The target is a PqqD family protein from unclassified Theionarchaea.

Target sequence: MRLFVVKTGGRTLRVRKEDFGCAILDRDLYVEGNETVYKVLELFSQGKTLEEAIHILAERENASPEEVRKDVLSLIKMFNDFGWFCEFTETEGE

Starting nanobody, numbered sequentially rather than by an antibody scheme: QVQLQESGGGLVQPGGSLRLSCAASGDTLSIIYVGWYRQSPGKQRELVATITRGGDTLHVYSVKGRFTISRENAKNAWYLQMNSLKPEDTGVYYCHARLRGDRNSWGQGTQVTVSS

Modelled complex:
């Protein structure tokens, strides 16, 4: 079972891989996400840029980068509306 | 620009099920994600579940294994399947759409009452 941390803007998410996708804990808020939610958070935790994450997901899922970009941006918007402030790294060494 | 109409609420006994529906009309291509929220008397409106246009979902832990959000792209419709209902699930359930341009649309709500 994999557990990792996603940090941005002082917010810390604890993410655990599950068979259905993932479980996410943010202070007292506890939610479950599907497989793609897990994959996006995992790539974010690895320090990937937005473009790197889009290309990795597009290749893995054999999908167009344009469609994946729309899905990822939608997820990022949803995460930020929850106050998670999930931000992909745009510069190395941050 | 986007109108949302909920349906499917009602009175059920504990352990029962309901399926809520949300139909969208207007500029539906502007929808980024849809969610269901609920509000019990005297409490703040709270998140239940969300789903993106691409089908990616979140559910709050309190509804784990009992509620499932889904979508039907061909009908511009979203659903909340609610199983194993408990009295604490009682409240008004609202369909919410997050739109491009930092806009939001809300339905008028549908009442769910879980009572013996």
């Amino acid at each position: 079972m994999r557990l990792f941390v996603v940090k941005t803007g002082g917010r810390t998410l604890r993410v655990r891989k599950e068979d259905f996708g993932c479980a996410i804990l943010d202070r007292d808020l506890y939610v479950e996400g599907n497989e793609t939610v897990y994959k996006v958070l995992e790539l974010f935790s690895q320090g990937k840029t937005l473009e790197e994450a889009i290309h990795i997901l597009a290749e893995r899922e054999n999908a167009s980068p344009e469609e994946v970009r729309k899905d990822v941006l939608s997820l990022i918007k949803m995460f930020n509306d929850f106050g998670w402030f999930c931000e992909f790294t745009e510069t190395e060494g941050e | 620009q986007v109108q949302l109409q909920e349906s499917g609420g009602g009175l059920v006994q504990p352990g029962g099920s309901l399926r809520l529906s949300c139909a969208a009309s207007g500029d539906t291509l502007s929808i980024i994600y849809v969610g269901w929220y609920r509000q019990s008397p005297g409490k703040q409106r709270e998140l239940v579940a969300t789903i993106t246009r691409g089908g990616d979902t979140l559910h709050v832990y309190s509804v784990k294994g009992r509620f499932t959000i889904s979508r039907e792209n061909a009908k511009n419709a979203w659903y909340l399947q609610m199983n194993s209902l408990k009295p604490e699930d009682t409240g008004v359930y609202y369909c919410h759409a997050r739109l491009r341009g930092d806009r939001n649309s809300w339905g008028q709500g549908t009442q769910v009452t879980v009572s013996s």

Every structure and outcome here is a computational prediction, with no experimental check.

What happens when the binder's CDR2 takes the replacement Thr52Tyr? The mutant is predicted to bind far worse. Thr52 rests against Ser74, Leu75 and Met78 on a target helix, whereas the tyrosine version has no reliable placement. The ring probably needs more room than this spot offers.

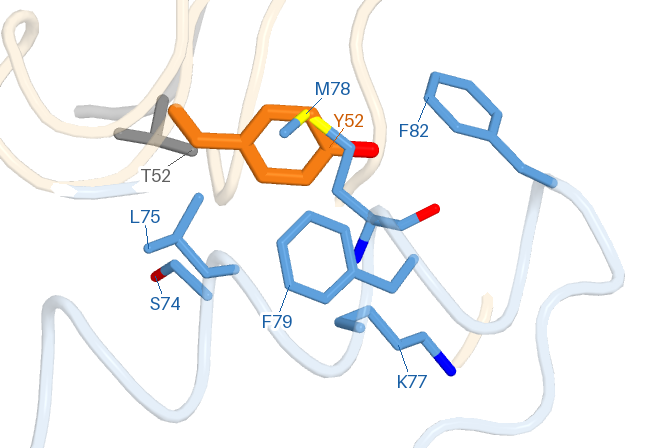
Thr52Tyr laid onto the earlier pose near target Ser74, Leu75 and Met78, with the old side chain gray, the new one orange and target residues blue. Here and below, any dashes link polar atoms that lie close in one sampled model; the text counts only contacts that most of the models share.

What about Gly55Asp, further along the same loop? Predicted affinity rises, and this mutant becomes the baseline. Glycine only grazes the target's Asn34, while Asp55 makes a hydrogen bond to it involving the backbone. The binder's Asp56, meanwhile, loses contact with Asn34 and its hydrogen bond to target Thr36. The loop may be settling more favorably, though the contacts alone do not show why the trade pays.

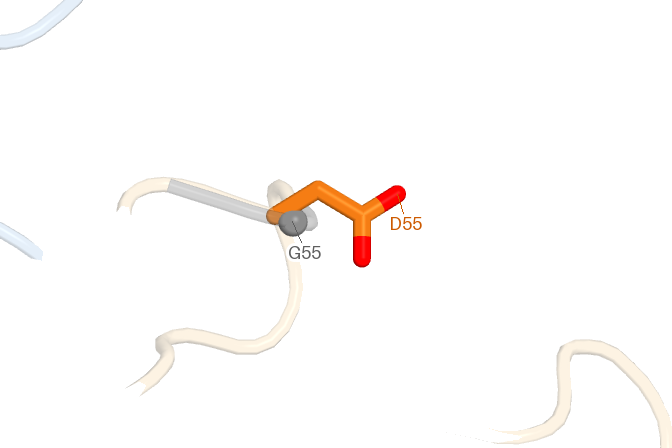
Gly55Asp, with no target residue close enough to be drawn.

How does removing the neighboring charge with Asp56Asn fare? The modelled interaction gets weaker. Asp56 lies against the target's Thr36 and Leu75; asparagine hydrogen-bonds to Thr36 and touches Val37 and Leu75. These contacts look no poorer and leave the decline unexplained.

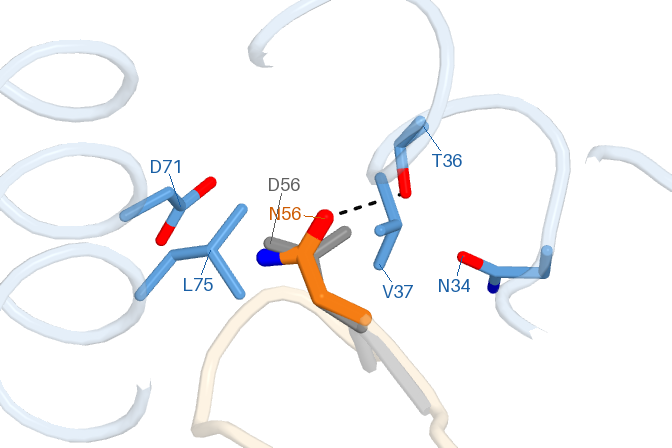
Asp56Asn near target Asn34, Thr36, Val37 and Leu75.

Suppose Thr52Leu in CDR2 comes with Arg100Asp and Asp102Glu in CDR3? This mutant underperforms badly in silico and has no dependable pose. In the baseline, Arg100 hardly reaches the target, and Asp102 forms a salt bridge with its Lys77. Leucine may crowd the helix at position 52, as tyrosine seems to, but the three effects cannot be separated.

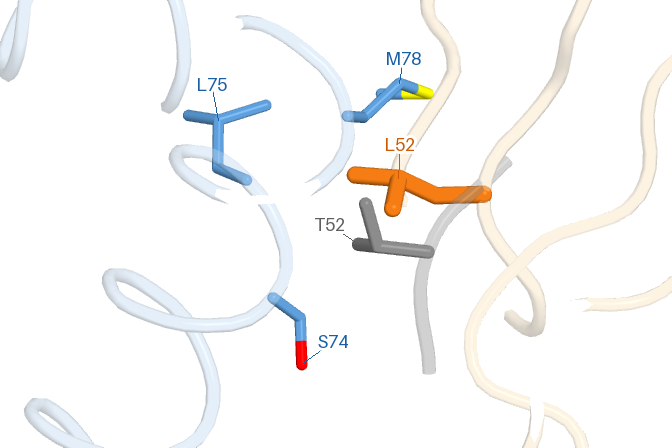
Thr52Leu near target Ser74, Leu75 and Met78.

What follows from combining Tyr33Phe, Thr52Ser, Asp56Asn and Asn104Thr? The modelled interaction gets stronger, and all four enter the baseline. In CDR1, Phe33 lacks the hydroxyl that bonded to target Asp81, but lies against Lys77 as well as Met78 and Asp81. Ser52 keeps the target's Ser74 and Met78 and releases Leu75. Asn56 hydrogen-bonds to target Asn34, while position 104 has no steady contact either way.

Elsewhere, the binder's Ile32 gains a backbone hydrogen bond to target Ser74, and its Arg53 pairs with target Glu67, although near the like-charged Lys70. The salt bridge from Asp102 disappears. Smaller side chains may let the loops sit better on the helix, but no one replacement can take the credit. Asp56Asn, unfavorable alone, is at least tolerated in this company.

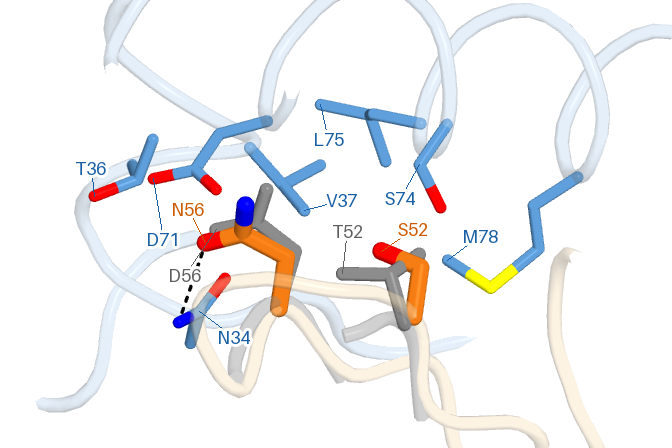
Asp56Asn and Thr52Ser near target Asn34, Thr36, Ser74 and Met78.

What does Ile32Tyr do in CDR1? Predicted affinity falls. Isoleucine leans on the target's Ser74 and Lys77. Tyrosine keeps the backbone hydrogen bond to Ser74 but packs only against Lys77, suggesting that a compact, branched side chain fits here better than a flat ring.

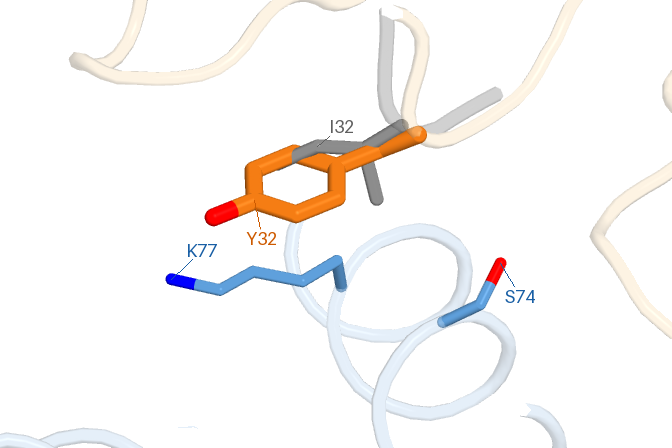
Ile32Tyr beside target Ser74 and Lys77.

And if CDR2 takes Ile51Gln, Asp55Glu, Asn56Gly and Leu58Asp together? The mutant is predicted to bind much worse, and its position on the target is uncertain. Ile51 has little contact to lose, but Asp55 and Asn56 both bond to target Asn34, and Leu58 nestles among target Met78, Phe79 and Phe82. Burying a carboxylate in such an oily patch is costly, which makes Leu58Asp a likely, though unproven, cause.

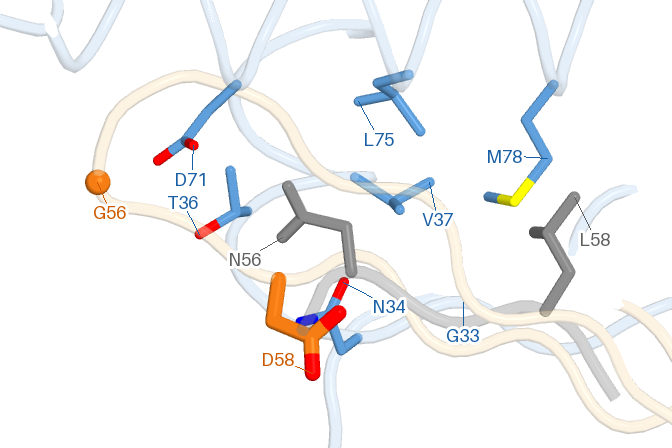
Leu58Asp and Asn56Gly laid onto the earlier pose near target Asn34, Thr36, Val37 and Met78.

Where do Phe33Tyr, Thr57Pro and Arg100Glu lead? Together they underperform the baseline in silico. Tyr33 regains its hydrogen bond to target Asp81, and position 100 has no steady contact with either charge. In CDR2, proline has no backbone NH, and Thr57's backbone bond to target Asn34 gives way to simple packing. The binder's Asp102 recovers its salt bridge, but Arg53 loses its own and Ser52 leaves target Ser74. The cause is unclear, yet restoring two polar contacts evidently does not guarantee a gain.

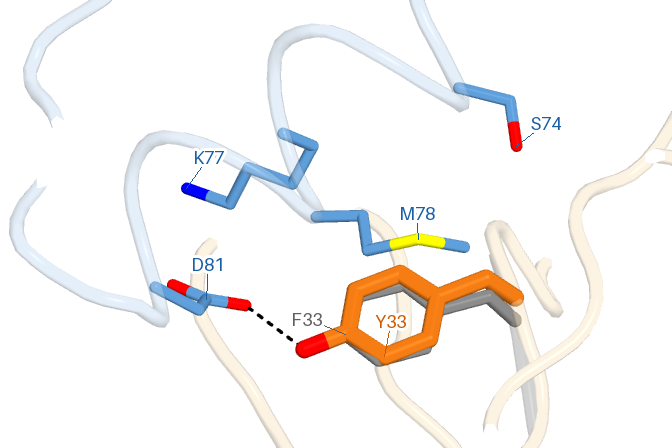
Phe33Tyr near target Lys77, Met78 and Asp81.

What comes of the consecutive replacements Asn56Glu, Thr57Tyr, Leu58Asp and His59Asn? Predicted affinity drops sharply, and no trustworthy pose emerges. In the baseline, this stretch follows the edge of a target strand, with Asn56 and Thr57 bonding to target Asn34 and His59 pairing backbone to backbone with target Glu32. Aspartate at the hydrophobic position 58 is again a suspect, though the other three may contribute.

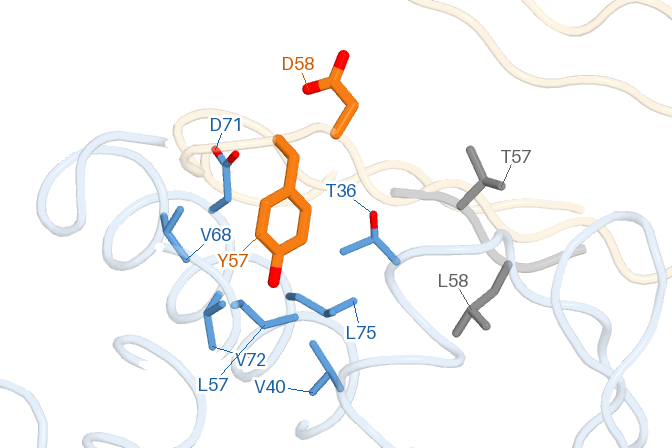
Leu58Asp and Thr57Tyr laid onto the earlier pose, with target Thr36, Val40, Asp71 and Leu75 among the residues drawn.

How does the binder respond to Phe33His, Arg98Gly and Asp102Gly? It is predicted to bind better, and the baseline takes on all three. His33 keeps phenylalanine's packing against target Lys77 and Met78, drops Asp81, and adds a hydrogen bond to the backbone of Lys77. Gly98 gives up arginine's salt bridge to Asp81, while position 102 has no steady contact before or after. The binder's Asn56 also settles against target Asn34. A ring that both packs and hydrogen-bonds plausibly helps, although the glycines may matter too. In this combination, the CDR3 salt bridge is dispensable.

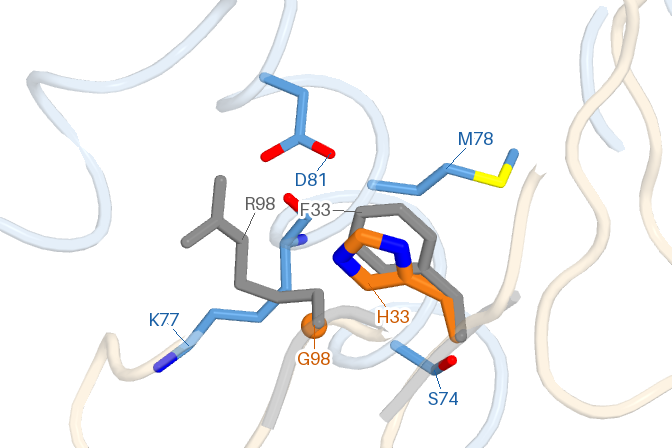
Phe33His and Arg98Gly near target Lys77, Met78 and Asp81.

What if Leu58Phe puts an aromatic ring at position 58? The modelled interaction gets much weaker. Leucine contacts the target's Met78, Phe79 and Phe82. Phenylalanine keeps only Phe82 of these, reaching instead to target Ile24, Val31, Gly33 and Trp84. Being hydrophobic is apparently not enough, and shape and contact with the helix seem to matter too.

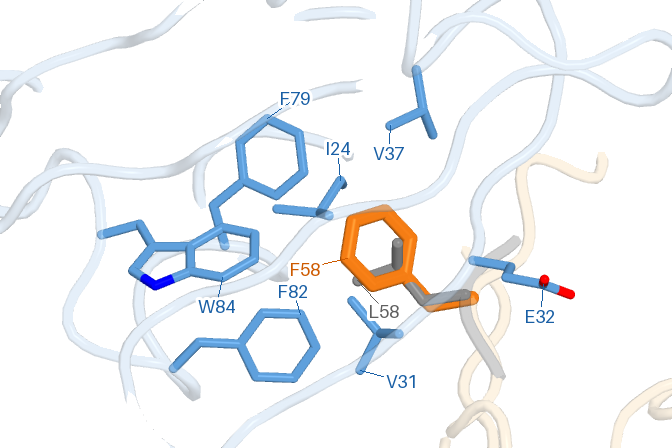
Leu58Phe among target Ile24, Val31, Phe79, Phe82 and Trp84.

What is the effect of Arg53Gln in CDR2? Predicted affinity stays about level, and the baseline keeps arginine. In the current pose, Arg53 lies along the target's Lys70, Asp71 and Ser74, with a backbone hydrogen bond to Ser74, which glutamine merely brushes. Losing so much at so little cost suggests that these contacts contribute little overall.

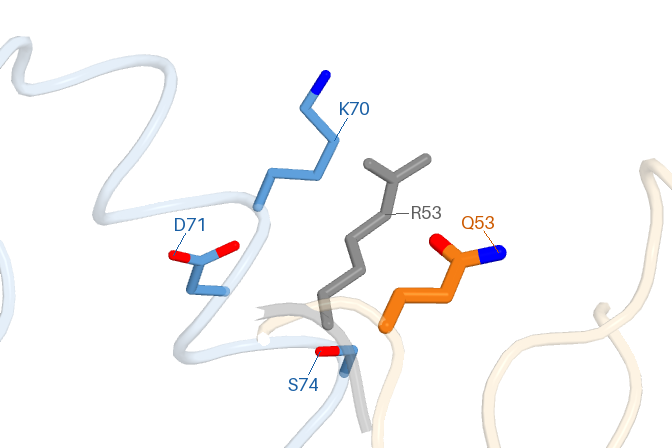
Arg53Gln near target Lys70, Asp71 and Ser74.

How do Ile51Leu, Arg53Leu, Gly54Glu and Leu58Ile work as a set? The mutant is predicted to bind worse. Position 51 remains marginal, and Leu53 holds on only to target Ser74. Ile58 retains leucine's partners and adds target Val31 and Val37. Glu54, however, brings a negative charge against target Asp71, which glycine scarcely approached, and the binder's Ile32 and Ser52 stop packing against Ser74. Repulsion and a looser fit on the helix are plausible causes.

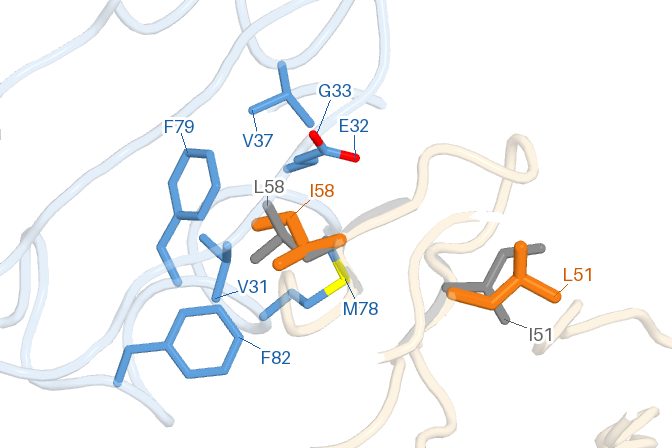
Leu58Ile and Ile51Leu near target Val31, Val37, Met78, Phe79 and Phe82.

What about His33Leu with Arg53Ser and Thr57Pro? The modelled interaction weakens greatly, leaving no convincing pose. Leucine cannot make histidine's hydrogen bond to the backbone of target Lys77, serine lacks arginine's reach along the helix, and proline cannot donate a backbone bond to target Asn34. The losses may add up, but their shares are unknown.

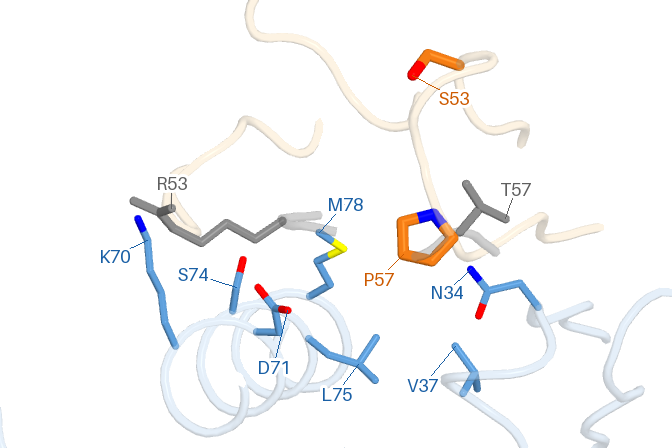
Thr57Pro and Arg53Ser near target Asn34, Lys70, Asp71 and Ser74.

What does Thr50Ala change, at the start of CDR2? Predicted affinity falls. Threonine touches both Met78 and Phe82 of the target, while alanine reaches only Met78. The binder's His59 also loses packing and a hydrogen bond with target Glu32. Threonine's extra bulk probably helps fill the space beside the hydrophobic patch.

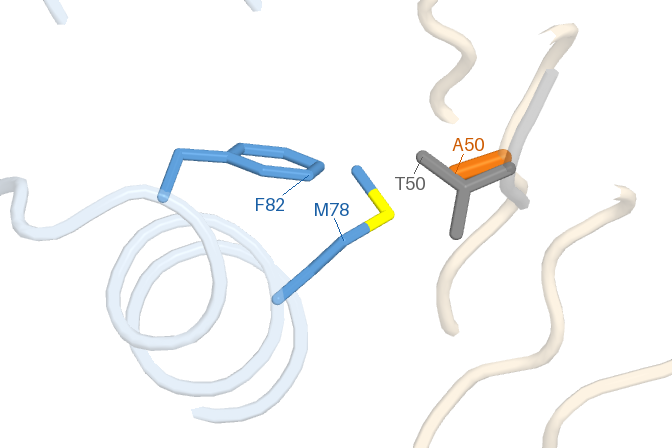
Thr50Ala beside target Met78 and Phe82.

How does Ser52Tyr play out on this baseline? It underperforms by a wide margin in silico. Serine sits against the target's Ser74 and Met78. With tyrosine, the binder adopts a different pose, in which the new side chain meets Met78, Asp81 and Phe82 and hydrogen-bonds to Asp81. As with the earlier bulky replacements here, the original arrangement seems to lack room.

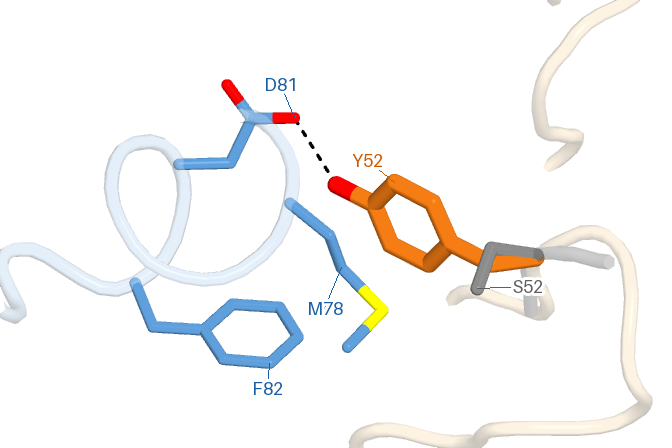
Ser52Tyr near target Met78, Asp81 and Phe82, with the old binder laid onto the new pose.

And what does Thr57Pro do alone? The mutant is predicted to bind about as well as the baseline, which stays unchanged. Proline trades threonine's hydrogen bonds to target Asn34 for packing, and the binder's His59 loses some contact with target Glu32. Leu58 picks up target Val31 and Val37, perhaps compensating. Proline by itself therefore seems unlikely to explain the declines in the earlier mutants containing it.

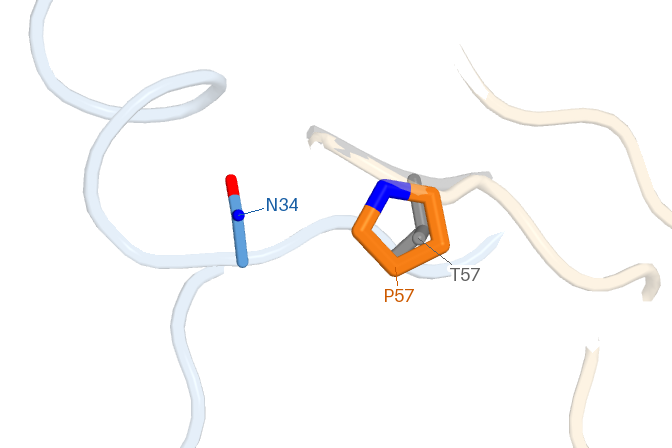
Thr57Pro beside target Asn34.

The best design overall carries Tyr33His, Thr52Ser, Gly55Asp, Asp56Asn, Arg98Gly, Asp102Gly and Asn104Thr. It is predicted to bind far better than the starting nanobody, with a confidently modelled interface.

Final sequence: QVQLQESGGGLVQPGGSLRLSCAASGDTLSIIHVGWYRQSPGKQRELVATISRGDNTLHVYSVKGRFTISRENAKNAWYLQMNSLKPEDTGVYYCHAGLRGGRTSWGQGTQVTVSS

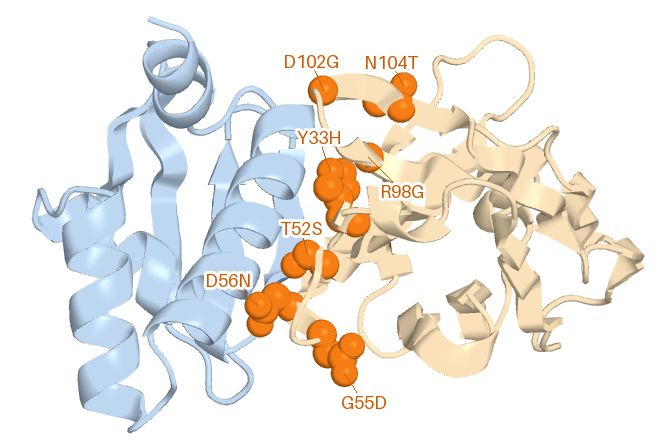
The whole final complex, with the target pale blue, the binder pale orange and side chains that differ from the start as orange spheres.

So what does this target want from a binder? The predictions favor a close fit against its Met78, Phe79 and Phe82, with leucine at binder position 58, threonine at 50 and framework Leu47 alongside. Along the same helix, near target Ser74 and Lys77, they favor a small residue at 52, isoleucine at 32 and, in the combination tested, histidine at 33.

At the neighboring strand and loop, the favored design runs the backbone of binder residues 57, 59 and 61 along target Asn34, Glu32 and Tyr30, while framework Lys64 pairs with Glu32. Aspartate at 55 is favored over glycine, and the value of asparagine at 56 appears to depend on context. Positions 53 and 57 allow some variation, and CDR3 need not supply salt bridges.

The predictions argue against tyrosine at 32, bulk at 52, trimming 50 to alanine and phenylalanine at 58. Less certainly, since these come only in combinations, they also discourage aspartate at 58 and an acidic side chain at 54, facing the target's Asp71.